# A nanobody against a putative NAD(P)H nitroreductase

Target, a putative NAD(P)H nitroreductase from Gammaproteobacteria: MDALHALHTRSSANLLCEPGPSKLQIDNIVKAGLRACDHRCLRPWRYLIIQGSARDSFGDLMVDVLQARDGAALDEKTKEKVKGKPQRAPTILVVIAKLTPHPSVPEIEQLLSAGASAQMMMTAAYAQGVGAIWRSGGIMFEEGLRQGLGLSENERLIGFIYLGTPKVSKPAPELDPDDFLSAWPAIPD

Starting nanobody: EVQLQESGGGLVQAGGSLRLSCAASGRTVLIGSMGWFRQAPGKEREFVAEIIWSSGSTYYADSVKGRFTISRDNAKNTVYLQMNSLKPEDTAVYYCAARDFFFADDYYWGQGTQVTVSS

Here is the predicted structure of the unmutated complex.
């Protein structure tokens, strides 16, 4: 796909099914993520991949986190609902910021680089015909989720990229650049 | 399923107050946050206020800051919107909304309650 076409037309796909991305498609997605803008080349990111039966394990972790939040066991129907969340796509990439104290690269720049990595991955998925949606939620702020995913003290969850064959395509909104772009300094009357 | 039931709407004169309630039932453990949206005739539904379930942090639209207060009953799955210093432009259908704990882009909606502010 043409690069500008991909950048201008990319939209999220929330209805995803099998097949998931191939090994080659995943490799291309990760390679794109590694090209994000990165002050001082710190590479302040890492990724986890969750697919196949690992999604059942991720669902179990989600149940454990929710039970810890509420201090009570969940009934079986609620557990099944929660465990179904990771089953919404065949493949999930976890994007993690790896933060390093640095004299000239503040934490916010490292977080932005990890976010830019996720965006590059979204675009590369779209360019290959792979449906993608970047999901987040209140669960990302739970310590049990961070620990269960193996994040270290200096790591932060950026988000979850759900990948699969898209069921529905949504057109990108048509926005006018003039509504967002202004000259500085302001043009006087 | 998460089910939301609003109450407390009605007619009030400008400068008056109303308190809206929203009771959540069903699988309320799935809720990440609760809040309020409103829709005036011929306008799009707009954000009013939100309270985060775990932290209690609150957020407000600029148009209601200082006049509206969102709160939560810790013993119940109920949120309240205290609306003070009401203006005719606050006239709308007020919808209770809950965001999913796992997917912040998933919403559960109530049926709405009418608030009418007369001048």
């Amino acid at each position: 796909m043409d690069a500008l076409h991909a950048l201008h037309t990319r939209s999220s796909a929330n209805l995803l099914c099998e097949p998931g991305p191939s090994k080659l498609q995943i490799d291309n997605i990760v390679k794109a993520g590694l090209r994000a803008c990165d002050h001082r080349c710190l590479r302040p990111w890492r990724y986890l991949i969750i697919q196949g039966s690992a999604r059942d394990s991720f669902g179990d972790l989600m149940v454990d986190v929710l039970q810890a939040r509420d201090g009570a066991a969940l009934d079986e129907k609620t557990k099944e609902k929660v465990k179904g969340k990771p089953q919404r796509a065949p493949t999930i990439l976890v994007v993690i910021a790896k933060l390093t104290p640095h004299p000239s690269v503040p934490e916010i720049e490292q977080l932005l680089s990890a976010g830019a990595s996720a965006q590059m991955m979204m675009t590369a998925a779209y360019a290959q015909g792979v449906g993608a949606i970047w999901r987040s939620g209140g669960i990302m702020f739970e310590e049990g989720l961070r620990q269960g995913l193996g994040l270290s003290e200096n790591e932060r969850l950026i988000g979850f990229i759900y990948l699969g064959t898209p069921k529905v395509s949504k057109p990108a909104p048509e926005l006018d650049p003039d509504d967002f772009l202004s000259a500085w300094p302001a043009i006087p009357d | 399923e998460v089910q939301l039931q609003e109450s407390g709407g009605g007619l009030v004169q400008a400068g008056g107050s109303l308190r809206l309630s929203c009771a959540a039932s069903g699988r309320t453990v799935l809720i990440g946050s609760m809040g309020w949206f409103r829709q005036a005739p011929g306008k799009e539904r707009e954000f009013v206020a939100e309270i985060i379930w775990s932290s209690g942090s609150t957020y407000y639209a600029d148009s209601v800051k200082g006049r509206f207060t969102i709160s939560r009953d810790n013993a119940k799955n109920t949120v309240y919107l205290q609306m003070n210093s009401l203006k005719p432009e606050d006239t709308a259908v007020y919808y209770c909304a809950a965001r999913d704990f796992f997917f912040a882009d998933d919403y559960y909606w109530g049926q709405g309650t009418q608030v009418t502010v007369s001048s």

## The site

The site combined the target's helical residues M62, L66, R69 and K77 to R88 with strand residues R135, F160 and Y162 and the S136 to I139 segment. From the binder's CDR3, F101, F102 and F103 packed into it, while D100, D105 and D106 paired with target K85, R135 and R88, respectively. CDR1 lay along target L66, R69, L74 and T78.

Numbering is sequential along each chain, not by an antibody scheme. All structures and binding changes were computed, not measured.

## CDR3 and neighbouring CDR1

The R27Q/F102W/A104F/Y108A candidate showed poorer predicted binding than the starting design. The pose shifted: W102 occupied the place F101 had held against target L66, R69 and E142, and F103 moved toward M62 and V82. F104 lacked the backbone hydrogen bond that A104 had made to target S136. No single edit could be blamed.

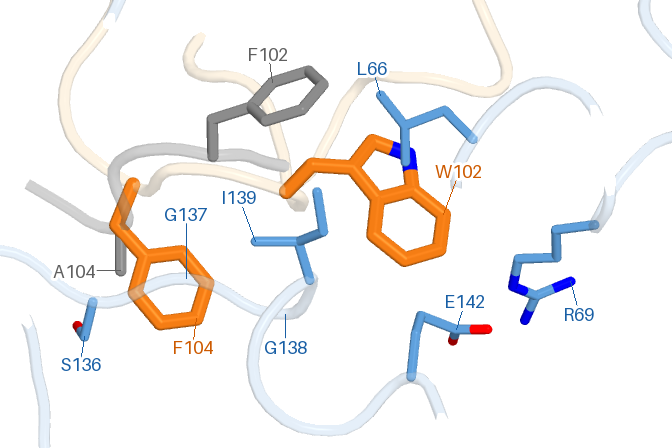
F102W and A104F near target L66, R69 and S136 to I139, with old side chains gray, new ones orange and target residues blue. Only one of the repeated predictions is pictured each time, with dashes for its possible hydrogen bonds; the text counts only contacts that most of the models share.

The modelled affinity of F103Y came out about even with the working design, which was retained. Tyrosine kept the packing on target K85, R88, R135 and Y162, and its hydroxyl added hydrogen bonds to Y162 and the K85 backbone. These may only have repaid the cost of taking a polar group out of water.

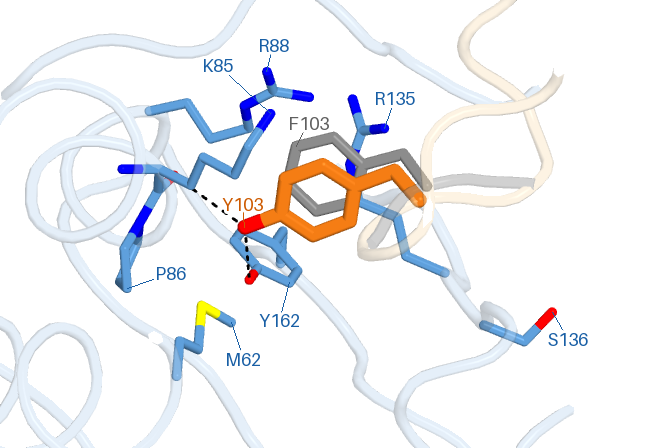
F103Y among target K85, R88, R135 and Y162.

With R27L/F102M/A104Y, predicted affinity fell. Binder L27 packed on target L74 and T78, and Y104 on S136 to G138, but the pose shifted again. M102 sat at F101's former site, and binder V29 lost target L66, R69 and L74.

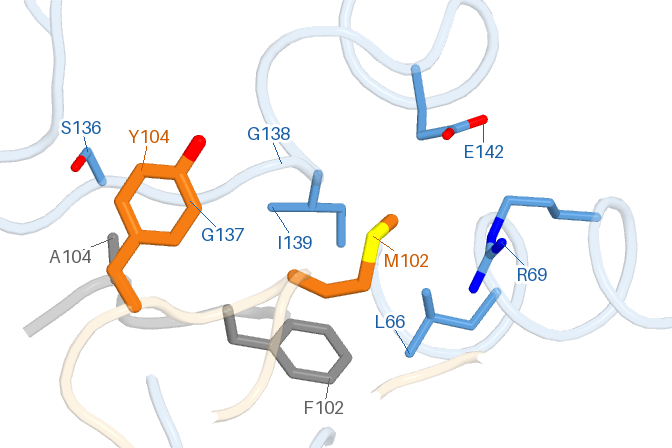
F102M and A104Y near target L66, R69 and S136 to I139.

Swapping in L30I/F102P/D105E/Y108M left a far weaker predicted binder, with no reliable placement on the target. F102 had filled a hydrophobic pocket lined by target M62, L66, V82 and I139. Proline could have underfilled it and constrained the loop, though the other edits may have contributed.

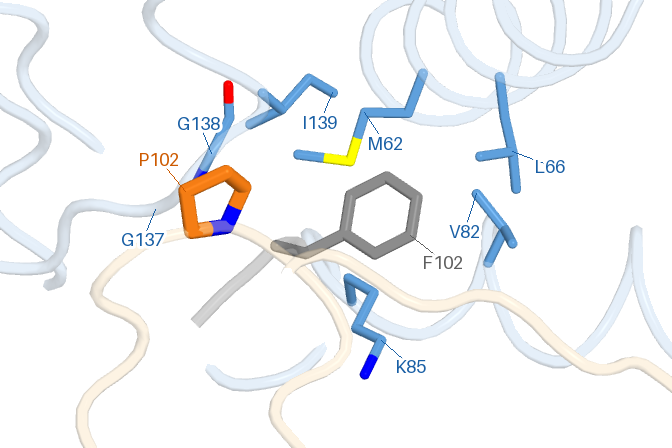
F102P, laid onto the earlier design's pose, near target M62, L66, V82 and I139.

The L30N/F103P/A104H/Y108L candidate showed much poorer computed binding, and its position was uncertain. Proline removed the ring that had lain against target K85, R135 and Y162, and might have distorted the adjacent backbone bond to S136. The edits were not separated.

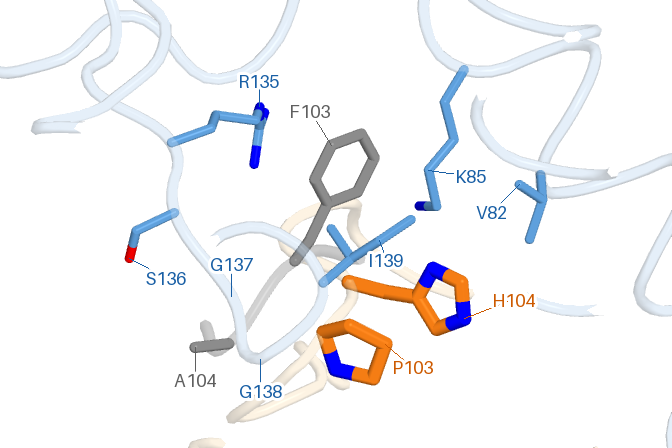
F103P and A104H near target K85, R135 and S136.

## The aromatic stretch of CDR3

The predicted affinity of F101Q came out far behind, without a dependable pose. F101 had packed on target L66, R69, I139 and E142 while its backbone bonded to G138 and I139. A flexible, polar amide was probably a poor substitute for that broad nonpolar face.

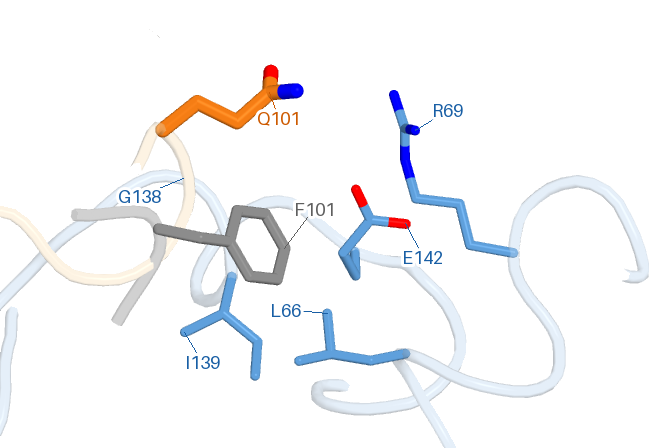
F101Q near target L66, R69, I139 and E142.

With F102Y, modelled affinity fell sharply, and no convincing complex emerged. The only addition was a hydroxyl, suggesting that the pocket around target M62, L66 and V82 lacked either room or a polar partner for it.

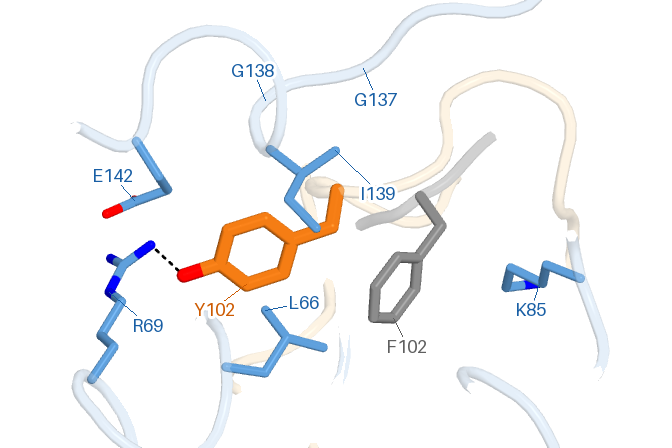
F102Y near target L66, R69, K85 and I139.

Swapping in R27L/F102M/F103Y/A104Y gave a stronger predicted binder, which became the working design. M102 kept F102's pocket contacts, and Y103 reached target M62 and F160 while hydrogen-bonding to Y162. Y104 kept the S136 backbone bond and added packing on S136 to G138, where glycines leave the backbone exposed. L27 spread from target T78 to K77 and K81.

Only F103Y distinguished this candidate from R27L/F102M/A104Y. Although neutral alone, it mattered in this company, perhaps by holding CDR3 in register.

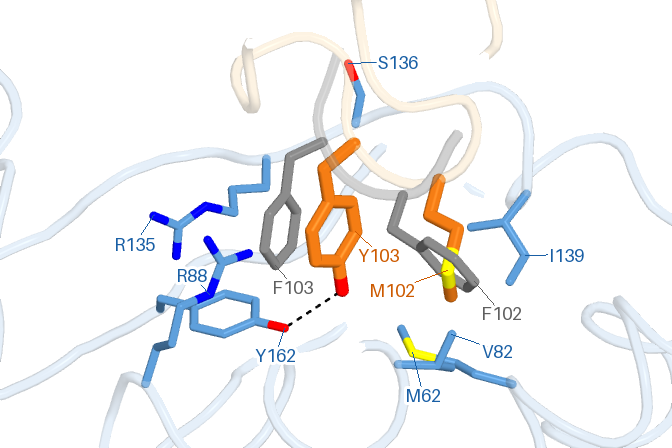
F102M and F103Y near target M62, V82, R135 and Y162.

## The rim of the interface

The W53F candidate showed essentially unchanged predicted binding and was set aside. Neither ring at this CDR2 position made lasting contact with the target.

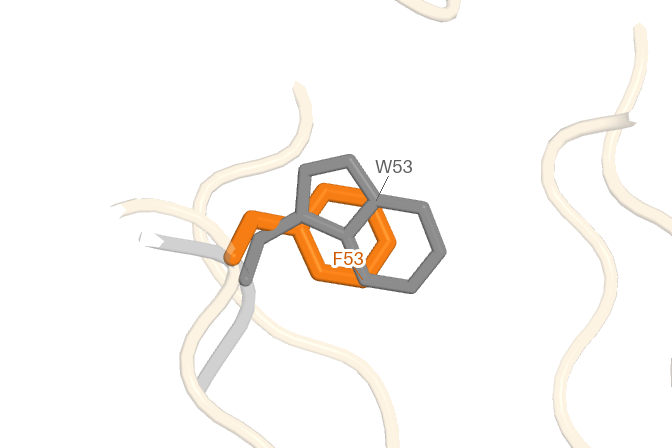
W53F, with no target residue close enough to draw.

The computed affinity of Y108W came out ahead, and the edit was kept. The contacts did not explain why: Y108 had packed on target K81, whereas W108 only grazed it, and binder L27 lost T78.

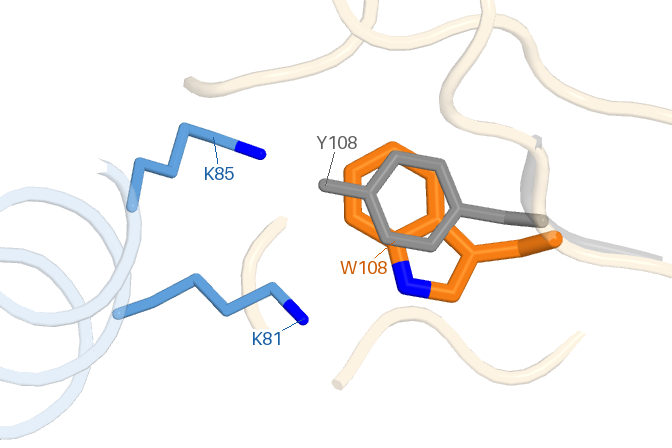
Y108W beside target K81 and K85.

With G32D/W53F/Y107I, predicted affinity rose, and all three edits entered the working design. None of these positions touched the target consistently, before or after. Elsewhere, binder L30 gained target V82 and F101 recovered a backbone bond to I139, while V29 lost L74. An indirect effect on loop shape was plausible, but could not be assigned to one edit.

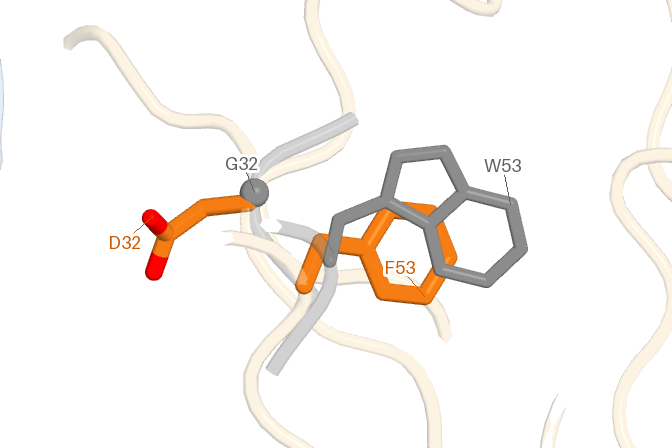
G32D and W53F, with no target residue close enough to draw.

## The CDR3 core and the CDR1 helix contact

Swapping in Y103I left a weaker predicted binder. Isoleucine kept target K85 and R135 but lost M62, S136, F160 and Y162, including the hydrogen bond. The short, branched side chain apparently could not span the space that tyrosine had filled.

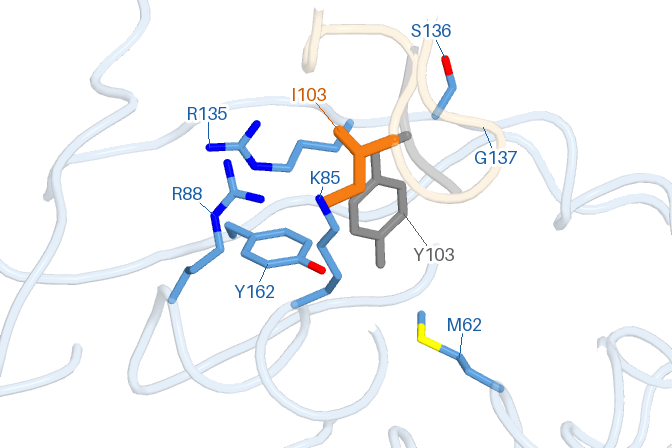
Y103I near target M62, K85, R135 and Y162.

The M102V candidate showed about the same modelled binding, so methionine stayed. Valine held target M62, K85 and I139 but no longer reached L66 or V82. A smaller nonpolar residue seemed to be enough here.

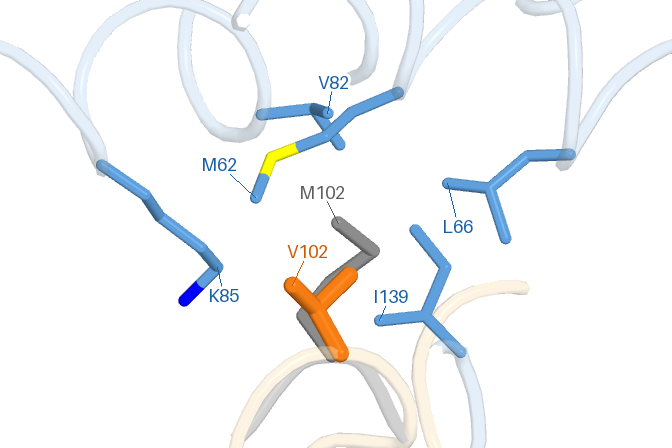
M102V among target M62, L66, V82, K85 and I139.

The predicted affinity of the L27R reversion came out behind. Arginine kept target K77 and T78 but lost K81, and binder L30 lost K81 and V82. Leucine probably suited the lysines' hydrocarbon stems better than another positive charge did.

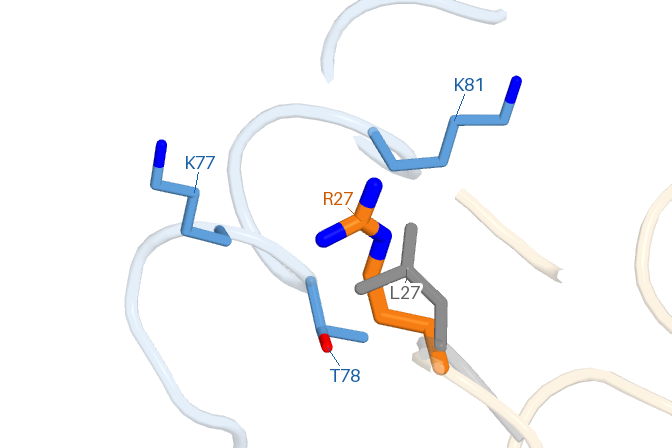
L27R beside target K77, T78 and K81.

With F101L, computed affinity fell. The backbone bonds to target G138 and I139 survived, but packing shrank to R69 alone. Together with F101Q, this suggested that the position needed the ring's breadth as well as its nonpolar character.

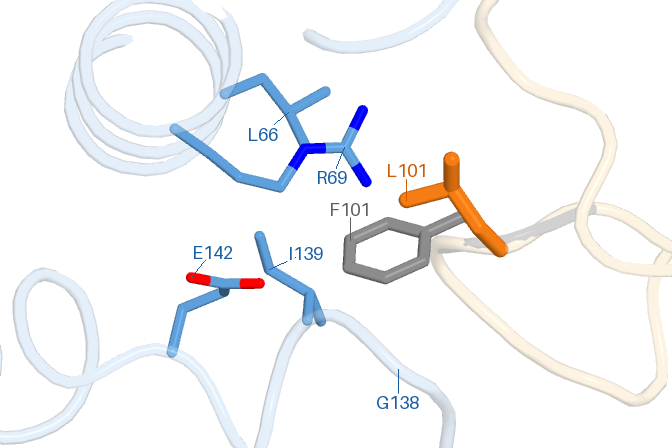
F101L near target L66, R69, I139 and E142.

Swapping in L30S/M102R/Y104D left a much weaker predicted binder that could not be placed reliably. Serine shortened the side chain that had covered target T78, K81 and V82, arginine brought charge to the hydrophobic pocket, and aspartate replaced the ring over G137 and G138. Any of these could have hurt.

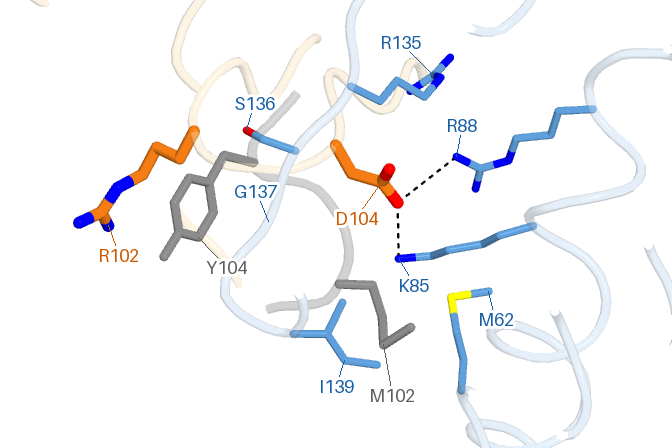
Y104D and M102R near target M62, K85, S136, G137 and I139.

The L27R/M102F/Y103F/D105E candidate showed far poorer predicted binding. F102 matched methionine's contacts, but F103 turned toward target F58 and M140, giving up K85 and Y162. E105 traded the R135 salt bridge for one with R88, and binder L30 lost target T78 and V82. Of these edits, only L27R had been tried alone on this working design.

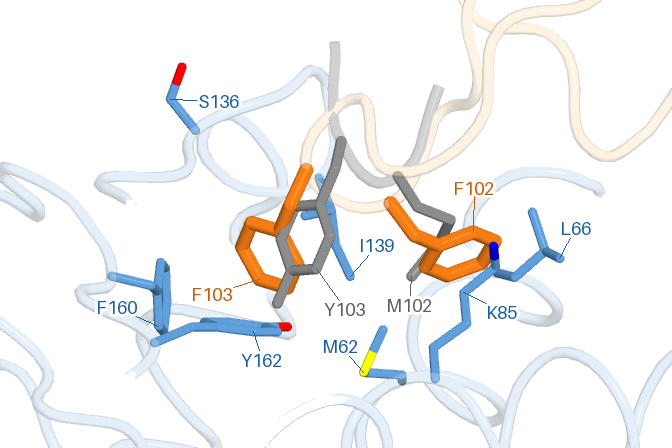
Y103F and M102F near target M62, L66, F160 and Y162.

The modelled affinity of L27R/Y103F/Y104S/D105E came out far behind. R27 gained a salt bridge to target D75, S104 hydrogen-bonded to S136, and E105 still paired with R135. However, the hydrogen bond to Y162, the packing on G137 and G138, and L30's hold on T78 and V82 were gone. The new polar contacts apparently did not compensate.

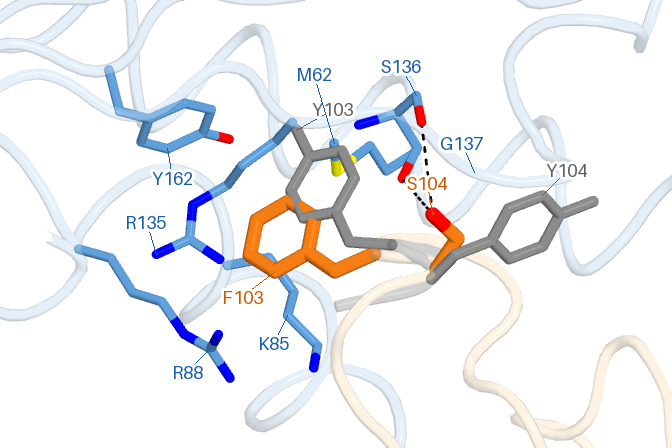
Y103F and Y104S near target K85, R135, S136 and Y162.

## The whole interface

The best design carried R27L/G32D/W53F/F102M/F103Y/A104Y/Y107I/Y108W. It had a confidently modelled interface and was predicted to bind far better than the start.

Final nanobody: EVQLQESGGGLVQAGGSLRLSCAASGLTVLIDSMGWFRQAPGKEREFVAEIIFSSGSTYYADSVKGRFTISRDNAKNTVYLQMNSLKPEDTAVYYCAARDFMYYDDIWWGQGTQVTVSS

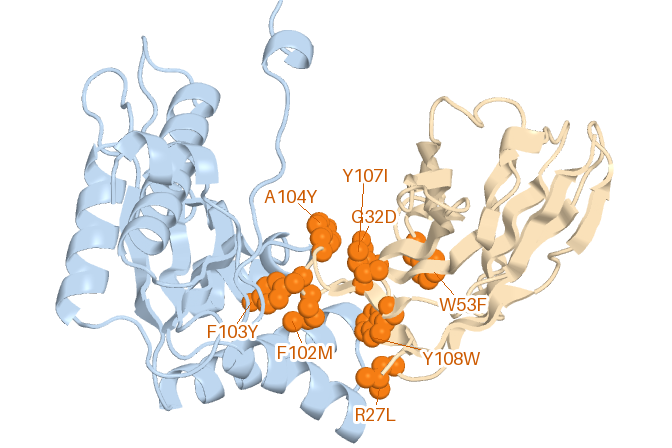
The final complex, with the target pale blue, the binder pale orange and side chains that differ from the start as orange spheres.

The predictions favored a CDR3 anchored by positions 101 to 104. Binder position 101 called for phenylalanine against target L66 and R69. Position 102 suited a nonpolar side chain in the M62 and I139 pocket, with methionine and valine comparable. Tyrosine was favored at 103, reaching target Y162, and tyrosine at 104 covered G137 and G138 in the best combination. In CDR1, leucines at 27 and 30 lay along the target helix from K77 to V82. Aspartates at 100, 105 and 106 complemented target K85, R135 and R88, though none was tested alone.

The predictions disfavored glutamine or leucine at 101, tyrosine at 102, isoleucine at 103 and arginine at 27. Proline at 102 or 103 and charge at 102 or 104 looked risky, but appeared only alongside other edits.